# Substitutions in a minibinder against an archaeal tRNA deaminase

The target is tRNA(adenine(34)) deaminase from Archaea.

Target sequence: MSDPGFDAFDHDAHMRRAFDLAREATERGDEPFGSVLVRDDAVVAAESNRIVTEDDVRRHPELHLAYRACRETSPAERAETVMYTSTEPCPMCAGGMARAGFGRVVYSVGGGEIAEFTGREPSVRSAEILEGITEVVGPVLNDEGRAVHEAFGW

Starting minibinder: NNNYSRLLRDFFEFIEKDPPPEFLLGVSKGMFKAGLGGMFGPEELRALIKKYRELAEKYKDDPKLRKEFLEMAEEVEEKLEELEERLRQ

Folding the sequences together gives this model.
Amino acid sequence: MSDPGFDAFDHDAHMRRAFDLAREATERGDEPFGSVLVRDDAVVAAESNRIVTEDDVRRHPELHLAYRACRETSPAERAETVMYTSTEPCPMCAGGMARAGFGRVVYSVGGGEIAEFTGREPSVRSAEILEGITEVVGPVLNDEGRAVHEAFGW
Amino acid sequence: NNNYSRLLRDFFEFIEKDPPPEFLLGVSKGMFKAGLGGMFGPEELRALIKKYRELAEKYKDDPKLRKEFLEMAEEVEEKLEELEERLRQ
Repeated sequence: MSDPGFDAFDHDAHMRRAFDLAREATERGDEPFGSVLVRDDAVVAAESNRIVTEDDVRRHPELHLAYRACRETSPAERAETVMYTSTEPCPMCAGGMARAGFGRVVYSVGGGEIAEFTGREPSVRSAEILEGITEVVGPVLNDEGRAVHEAFGW
Repeated sequence: NNNYSRLLRDFFEFIEKDPPPEFLLGVSKGMFKAGLGGMFGPEELRALIKKYRELAEKYKDDPKLRKEFLEMAEEVEEKLEELEERLRQ
């Protein structure tokens, strides 16, 4: 069967919502990461990064959304869900997302790019961790996503 | 600190938050599928082995969960043996 019509979703609008969440995180004193879950082209959940301000590593937005989705929705609903995230998920988040089984994740800024911004070691790409489970698509609106990180000033 | 110390610290902190076992297994499998288990030192590997064995006992009444946590512990034991062999040379 073809995918559940994900290509018809308004990807740019959903990704821009993720960018707004990333900027909201920086206004609080967190690093600029934001994510949304979308089903039937409607945002059904949204999170901004709260790791630093809440002192809780579970508050990676991708990890927290995966956790919420597992608690609140069925496997069939998750297979119909797309995550839009401002930055490609780290390995810890991708592992949690594998448990959730989202149909697709769309990112703007890739893991190699965030490694350049932060000076941190690049990690394995999320597509390797999510192979056979969640389709990984990106970059989308890469220039806009990078601008969020440039404004933050790592 | 090395570039991996933040990810490793976050992973151990995540485990200490006592997440739901199926979610912890997903995160754990992703971390080791990524090869990040090779970034741990002997003390961290021993702590993970102990933790996964404790979880297997905690969930002993769920045979699937028990089996999966023991398999994680065995995978970490193999990494520890590999590391200890290199350190002897």

All structures and binding outcomes here are predictions, and none has been checked by experiment.

## F23Q and G26L

In the binder's second helix, Phe23 lies against the target's Leu63, Ala66, Tyr67, Gly96 and Arg99, while Gly26 grazes target Gly95 and Gly96. What happens when F23Q and G26L are combined?

This candidate greatly underperforms the starting design in silico and is dropped. No reliable bound arrangement emerges. Losing an aromatic anchor or crowding the target's glycines could each be responsible.

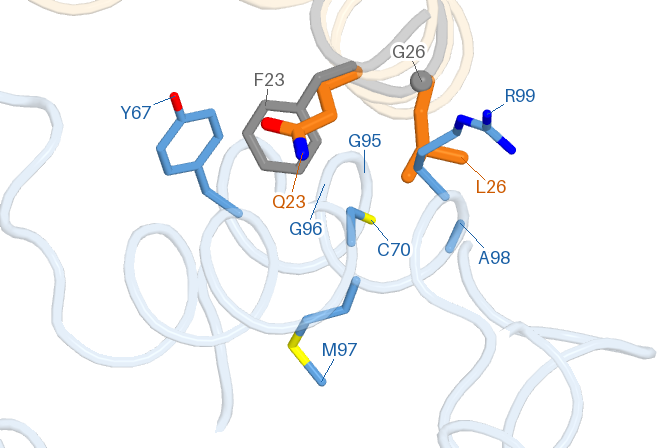
F23Q and G26L laid onto the earlier pose near target Tyr67, Gly95, Gly96 and Arg99, with old side chains gray, new ones orange and target residues blue. Throughout, dashed lines are the polar contacts of just the one model drawn; the discussion ignores those that don't recur across predictions.

## Y4R and A34T

Tyr4, in the binder's opening loop, touches target Glu121, and Ala34, in its second helix, meets target Val124 and Ile129. How do Y4R and A34T fare together?

Predicted affinity is about the same, and neither substitution is kept. Arg4 finds no lasting partner, Thr34 retains only Val124, and binder Asn3 leaves Glu121. The contacts with Glu121 appear dispensable.

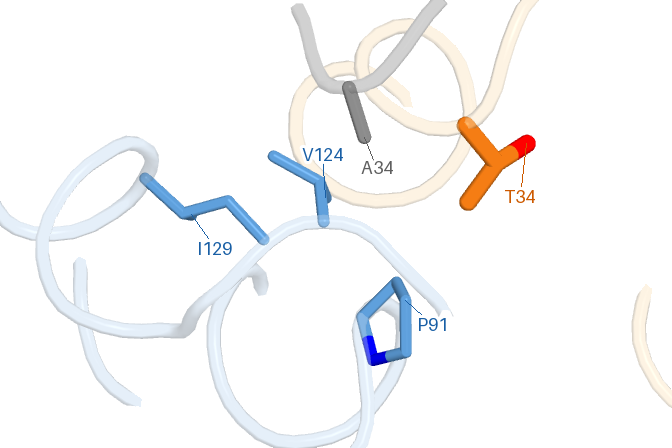
A34T beside target Pro91, Val124 and Ile129.

## F14M

Phe14, in the binder's first helix, rests on target Arg58, Leu63 and Met92. What does F14M do?

It is expected to reduce affinity sharply, so Phe14 stays. Methionine reaches the same residues, but binder Met31 loses target Pro91 and binder Lys33 loses target Ile129. New contacts, including a salt bridge from binder Lys17 to target Asp56, do not compensate. A rigid ring may seat the binder better than a flexible chain.

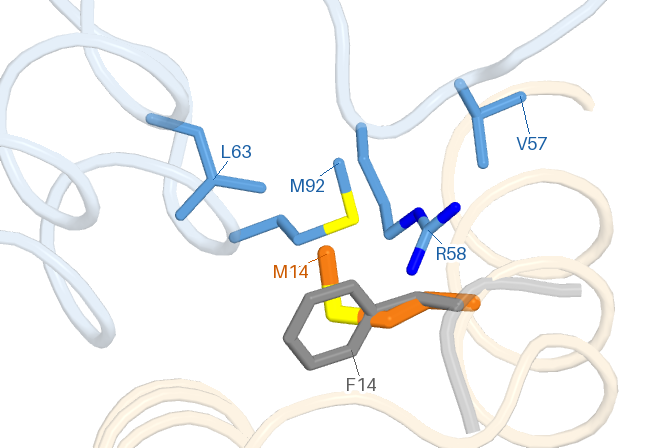
F14M among target Val57, Arg58, Leu63 and Met92.

## N3E and F23A

The binder's loop residue Asn3 touches target Arg120 and Glu121, while its Phe23 covers the patch around target Tyr67. What follows from N3E with F23A?

The pair underperforms badly in silico and is discarded. The binder cannot be placed with confidence. Both candidates lacking Phe23 behave this way, suggesting that the ring anchors the interface, although neither changes it alone.

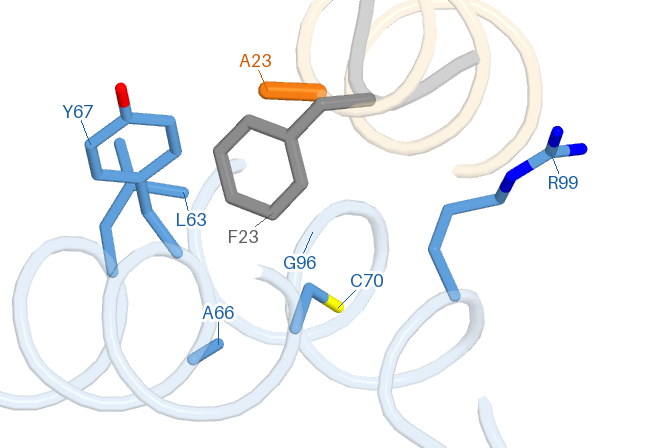
F23A facing target Leu63, Ala66, Tyr67, Cys70, Gly96 and Arg99.

## E22Q

Glu22, in the binder's second helix, leans on target Arg99. Does removing its charge with E22Q matter?

Expected affinity hardly moves, and Glu22 is retained. Glutamine touches Arg99 too, so the contact probably owes little to charge.

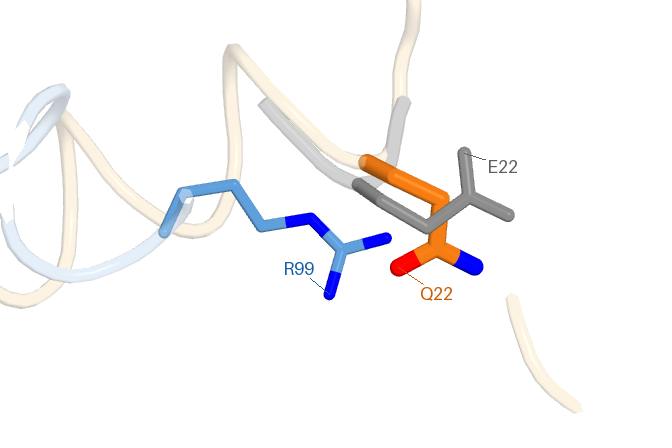
E22Q next to target Arg99.

## Y4Q

What if Y4Q alone replaces the binder's loop tyrosine, which rests against target Glu121?

The candidate roughly matches the starting design in silico and is not adopted. Gln4 makes no persistent contact, and binder Lys33 loses its hydrogen bond to the backbone of target Ile129. As with arginine, the result suggests that position 4 contributes little.

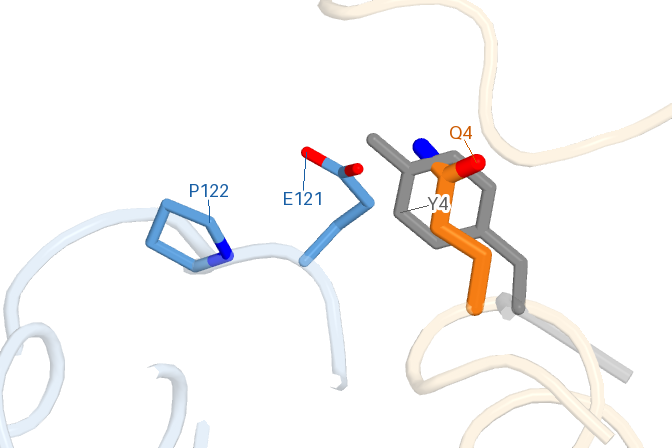
Y4Q near target Glu121 and Pro122.

## P20L and V27H

Binder Pro20 sits in a loop against target Tyr67, and Val27, in the following helix, touches target Met92. What is the effect of P20L with V27H?

Together they are expected to reduce affinity greatly, and both are rejected. Leu20 keeps Tyr67, while His27 contacts target Leu63, Met92 and Gly96 and hydrogen bonds to the Met92 backbone. However, binder Met31, Lys33 and Ala34 all lose interactions. Burying a larger, polar ring may shift the helix, or removing proline may loosen the loop.

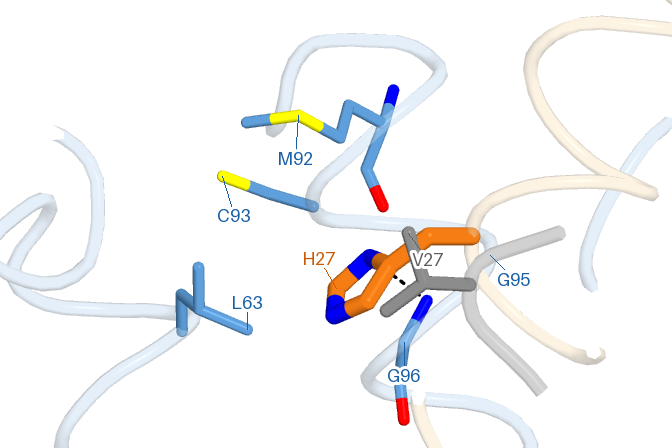
V27H alongside target Leu63, Met92 and Gly96.

## G26L

Binder Gly26 only brushes target Gly95 and Gly96. How does G26L behave with Phe23 left in place?

It underperforms by a wide margin in silico, so glycine stays. Again no dependable complex forms, showing that this substitution is enough to disrupt the model. The two helices probably approach too closely to admit leucine.

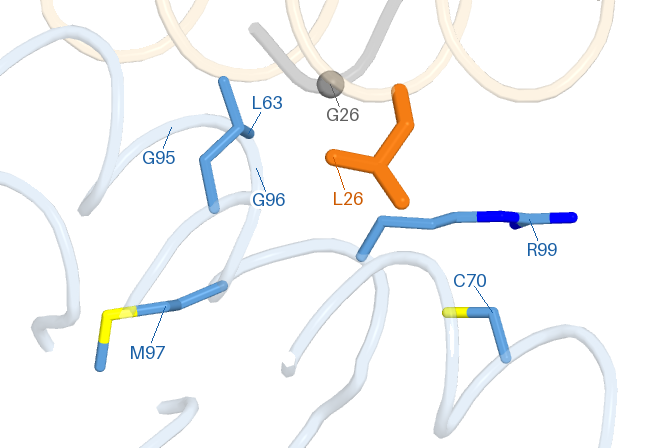
G26L opposite target Leu63, Gly95, Gly96 and Arg99.

## F69Y

Phe69, in the binder's fourth helix, has no regular contact with the target. What comes of adding a hydroxyl through F69Y?

The candidate outperforms the starting design in silico and becomes the best design so far. Tyr69 has no lasting target partner either, so the contacts do not explain the gain.

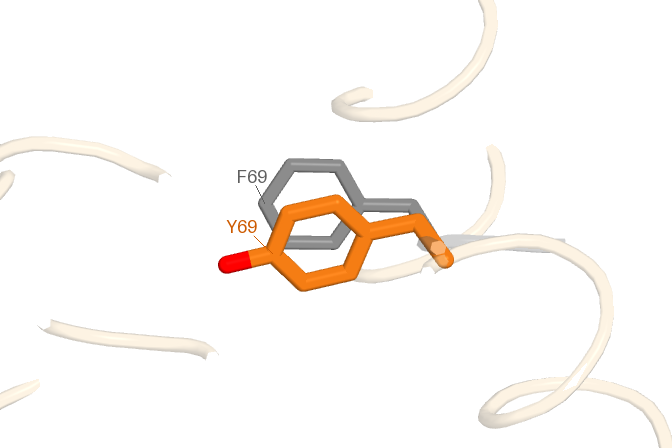
F69Y, with no target residue close enough to be drawn.

## G30V and K33W

In the binder's second helix, Gly30 skims target Pro91, Gly95 and Ile129, and Lys33 lies along that isoleucine. How do G30V and K33W compare with the best design so far?

A large reduction in affinity is expected, and neither is carried forward. Val30 presses against the residues that glycine skimmed, Trp33 holds no stable contact, and binder Phe14 loses target Met92. Valine may wedge the surfaces apart, though the loss of lysine could also contribute.

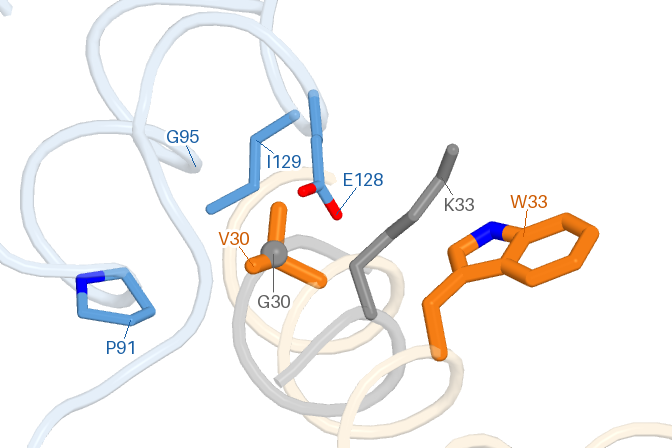
G30V and K33W near target Pro91, Gly95, Glu128 and Ile129.

## R6V and K17Q

In the binder's first helix, Arg6 forms a salt bridge with target Glu31 and touches the like-charged target Arg120. Binder Lys17 similarly abuts target Arg58. What results when R6V and K17Q remove both charges?

This combination underperforms in silico and is set aside. Gln17 gains a hydrogen bond to Arg58, but Val6 loses touch with the target. The missing salt bridge is a plausible cause, although the substitutions are not tested separately.

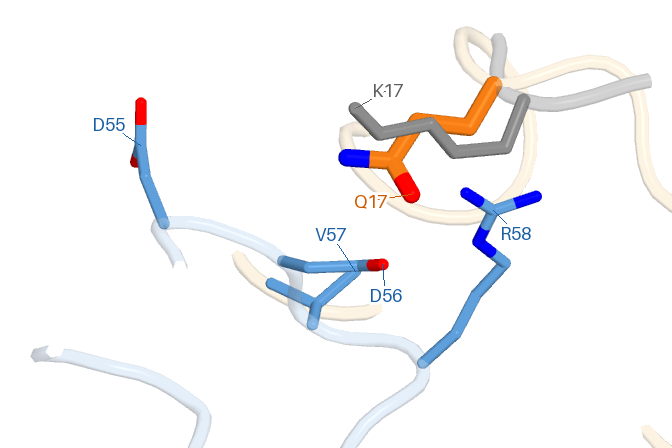
K17Q beside target Asp55, Asp56, Val57 and Arg58.

## D10E and M39Q

Asp10, in the binder's first helix, touches target Val57, while binder Met39 sits in a loop without a consistent target partner. What do D10E and M39Q bring?

They are expected to enhance affinity greatly, and both join Tyr69 in the best design so far. Glu10 keeps Val57 and hydrogen bonds to target His60. Gln39 meets target Ser123 and hydrogen bonds to the backbone of target Val124, a role that suits an amide. Either new bond could explain the gain on this evidence.

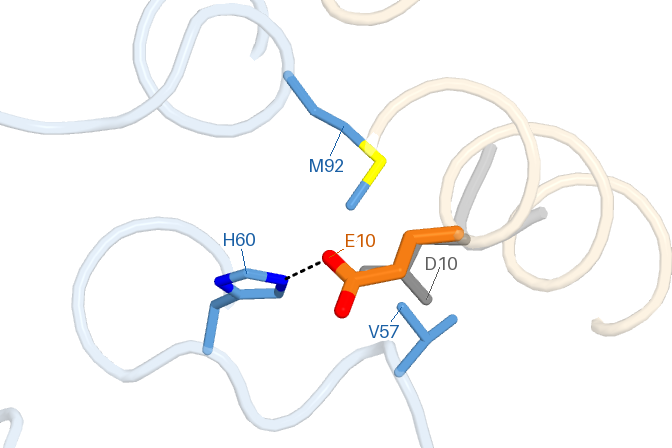
D10E with target Val57, His60 and Met92.

## E10A

Binder Glu10 now touches target Val57 and bonds to target His60. What happens when E10A shortens it?

The candidate underperforms heavily in silico, so Glu10 remains. Alanine keeps Val57 but cannot bond to His60, and binder Gln39 slips off target Ser123. The cost could reflect the loss of side-chain bulk or negative charge, and need not come from that particular bond.

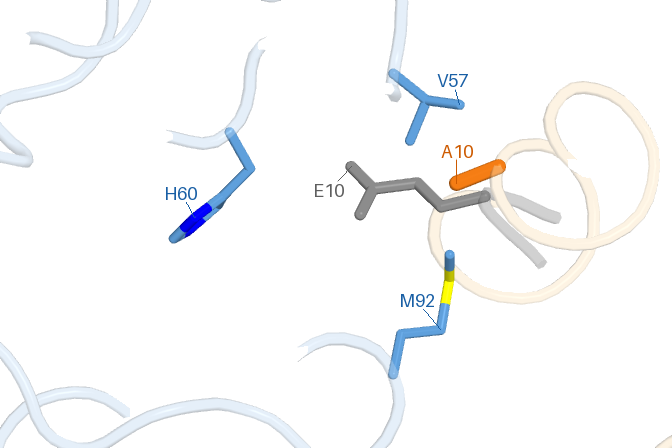
E10A near target Val57, His60 and Met92.

## M31F

Met31, in the binder's second helix, nestles against target Met92. How does M31F fare?

Affinity is expected to fall steeply, and methionine is kept. Phe31 makes no sustained target contact, while binder Leu7 loses target Pro91 and binder Gln39 loses target Ser123. The site seems to need a flexible chain that can settle where a rigid ring cannot.

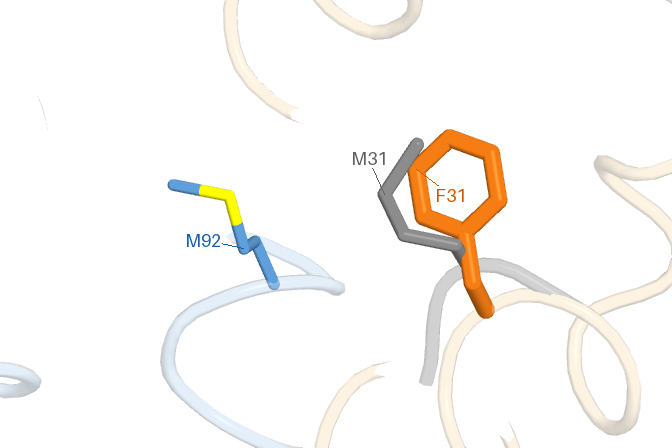
M31F next to target Met92.

## K17Y

Lys17, in the binder's first helix, lies against target Arg58. What does K17Y change?

This substitution is expected to enhance affinity and enters the best design so far. Tyr17 keeps Arg58 and adds target Asp56. A neutral aromatic ring probably offers arginine a broader surface without a competing positive charge.

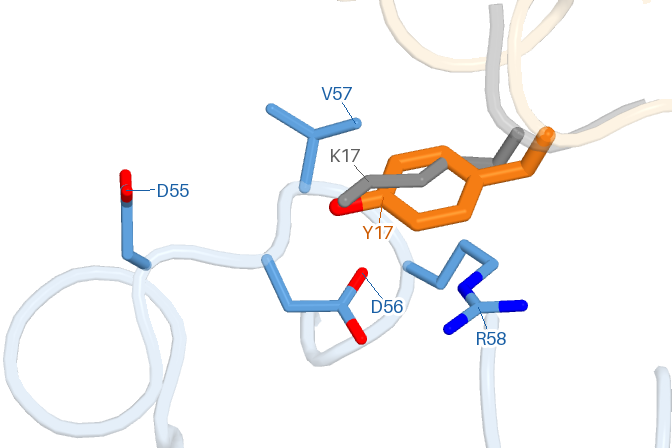
K17Y alongside target Asp55, Asp56, Val57 and Arg58.

## A34F

Binder Ala34 now sits against target Pro91 and Val124. What is the effect of enlarging it through A34F?

In silico the candidate underperforms severely, leaving alanine in place. Phe34 contacts target Pro91 and Ser123, while binder Gln39 loses both Ser123 and its bond to Val124. The ring appears to displace the glutamine, whereas the smaller threonine is tolerated in an earlier background.

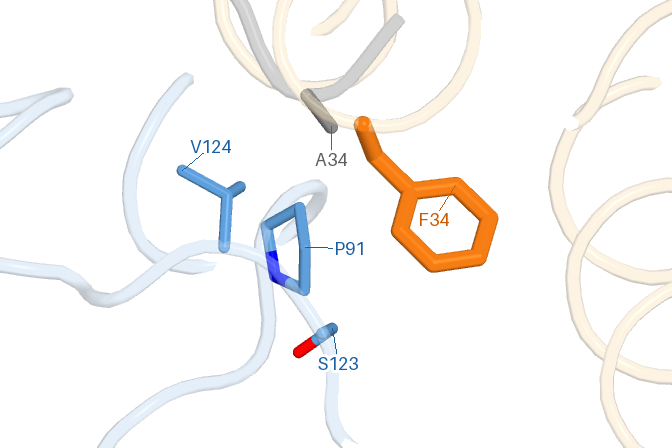
A34F among target Pro91, Ser123 and Val124.

## R6E and G30F

Binder Arg6 pairs with target Glu31 beside target Arg120, and binder Gly30 lightly meets target Pro91, Gly95 and Ile129. Where do R6E and G30F lead?

The pair is expected to reduce affinity substantially and is not retained. Glu6 switches its salt bridge to Arg120, and Phe30 spreads over target Ala94, Gly95, Ala98, Ile129, Leu130 and Ile133. Added contacts need not mean a better fit. Bulk at position 30 may strain the interface, or losing Glu31 may be costly.

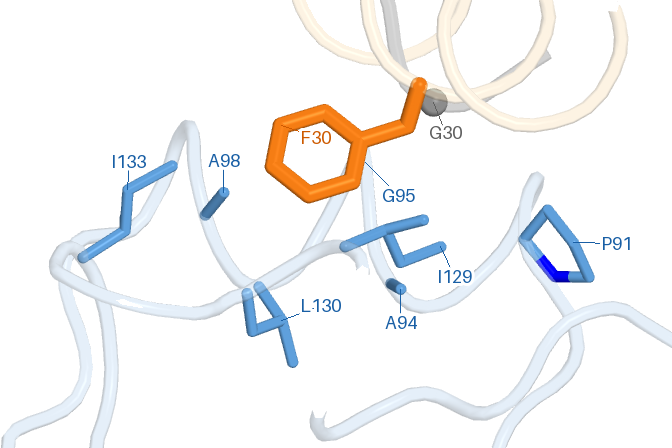
G30F facing target Ala94, Gly95, Ala98, Ile129, Leu130 and Ile133.

## E10D

Binder Glu10 now touches target Val57 and Met92 and hydrogen bonds to target His60. What happens when E10D restores the original aspartate?

The two designs perform about equally in silico, and Glu10 stays. Asp10 keeps Val57 and Met92 without the hydrogen bond, so that bond appears dispensable. Since alanine fares far worse, an acidic group or some bulk probably matters here. This also points to M39Q as the main source of the earlier joint gain, though Tyr17 is now present as well.

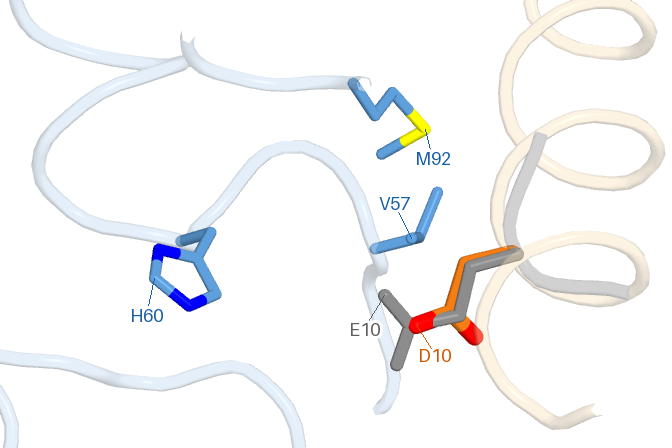
E10D beside target Val57, His60 and Met92.

## D10E, K17Y, M39Q and F69Y together

The best design overall carries these four substitutions and greatly outperforms the starting design in silico, with a confidently predicted interface.

Final sequence: NNNYSRLLREFFEFIEYDPPPEFLLGVSKGMFKAGLGGQFGPEELRALIKKYRELAEKYKDDPKLRKEYLEMAEEVEEKLEELEERLRQ

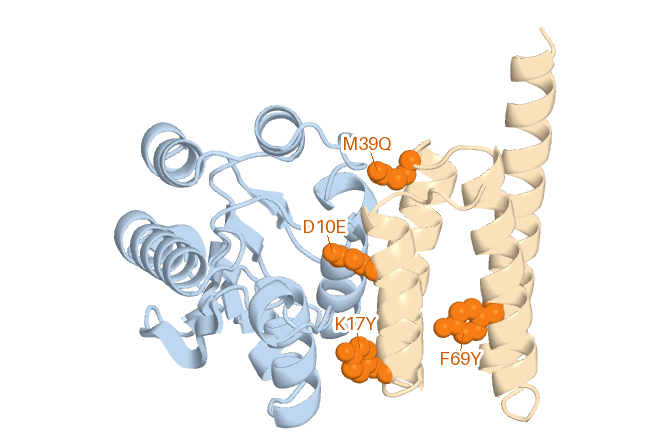
The final complex, with the target pale blue, the binder pale orange and side chains that differ from the start as orange spheres.

## What this target wants from a binder

The predictions favor a hydrophobic core with particular shapes: aromatic Phe14 against target Arg58 and Leu63, and flexible Met31 against target Met92. Paired substitutions also suggest keeping binder Phe23 near target Tyr67 and a small nonpolar residue at binder position 27.

Around that core, they favor an acidic residue at binder position 10, tyrosine at 17, glutamine at 39 to bond with the target backbone, and probably arginine at 6 to pair with target Glu31. Binder Tyr69 helps for reasons the contacts leave open, while positions 4 and 22 tolerate the changes tried.

The predictions argue against added bulk where the binder's second helix runs close to the target. They favor glycine at position 26, probably glycine at 30, and a small side chain at 34 that leaves room for Gln39.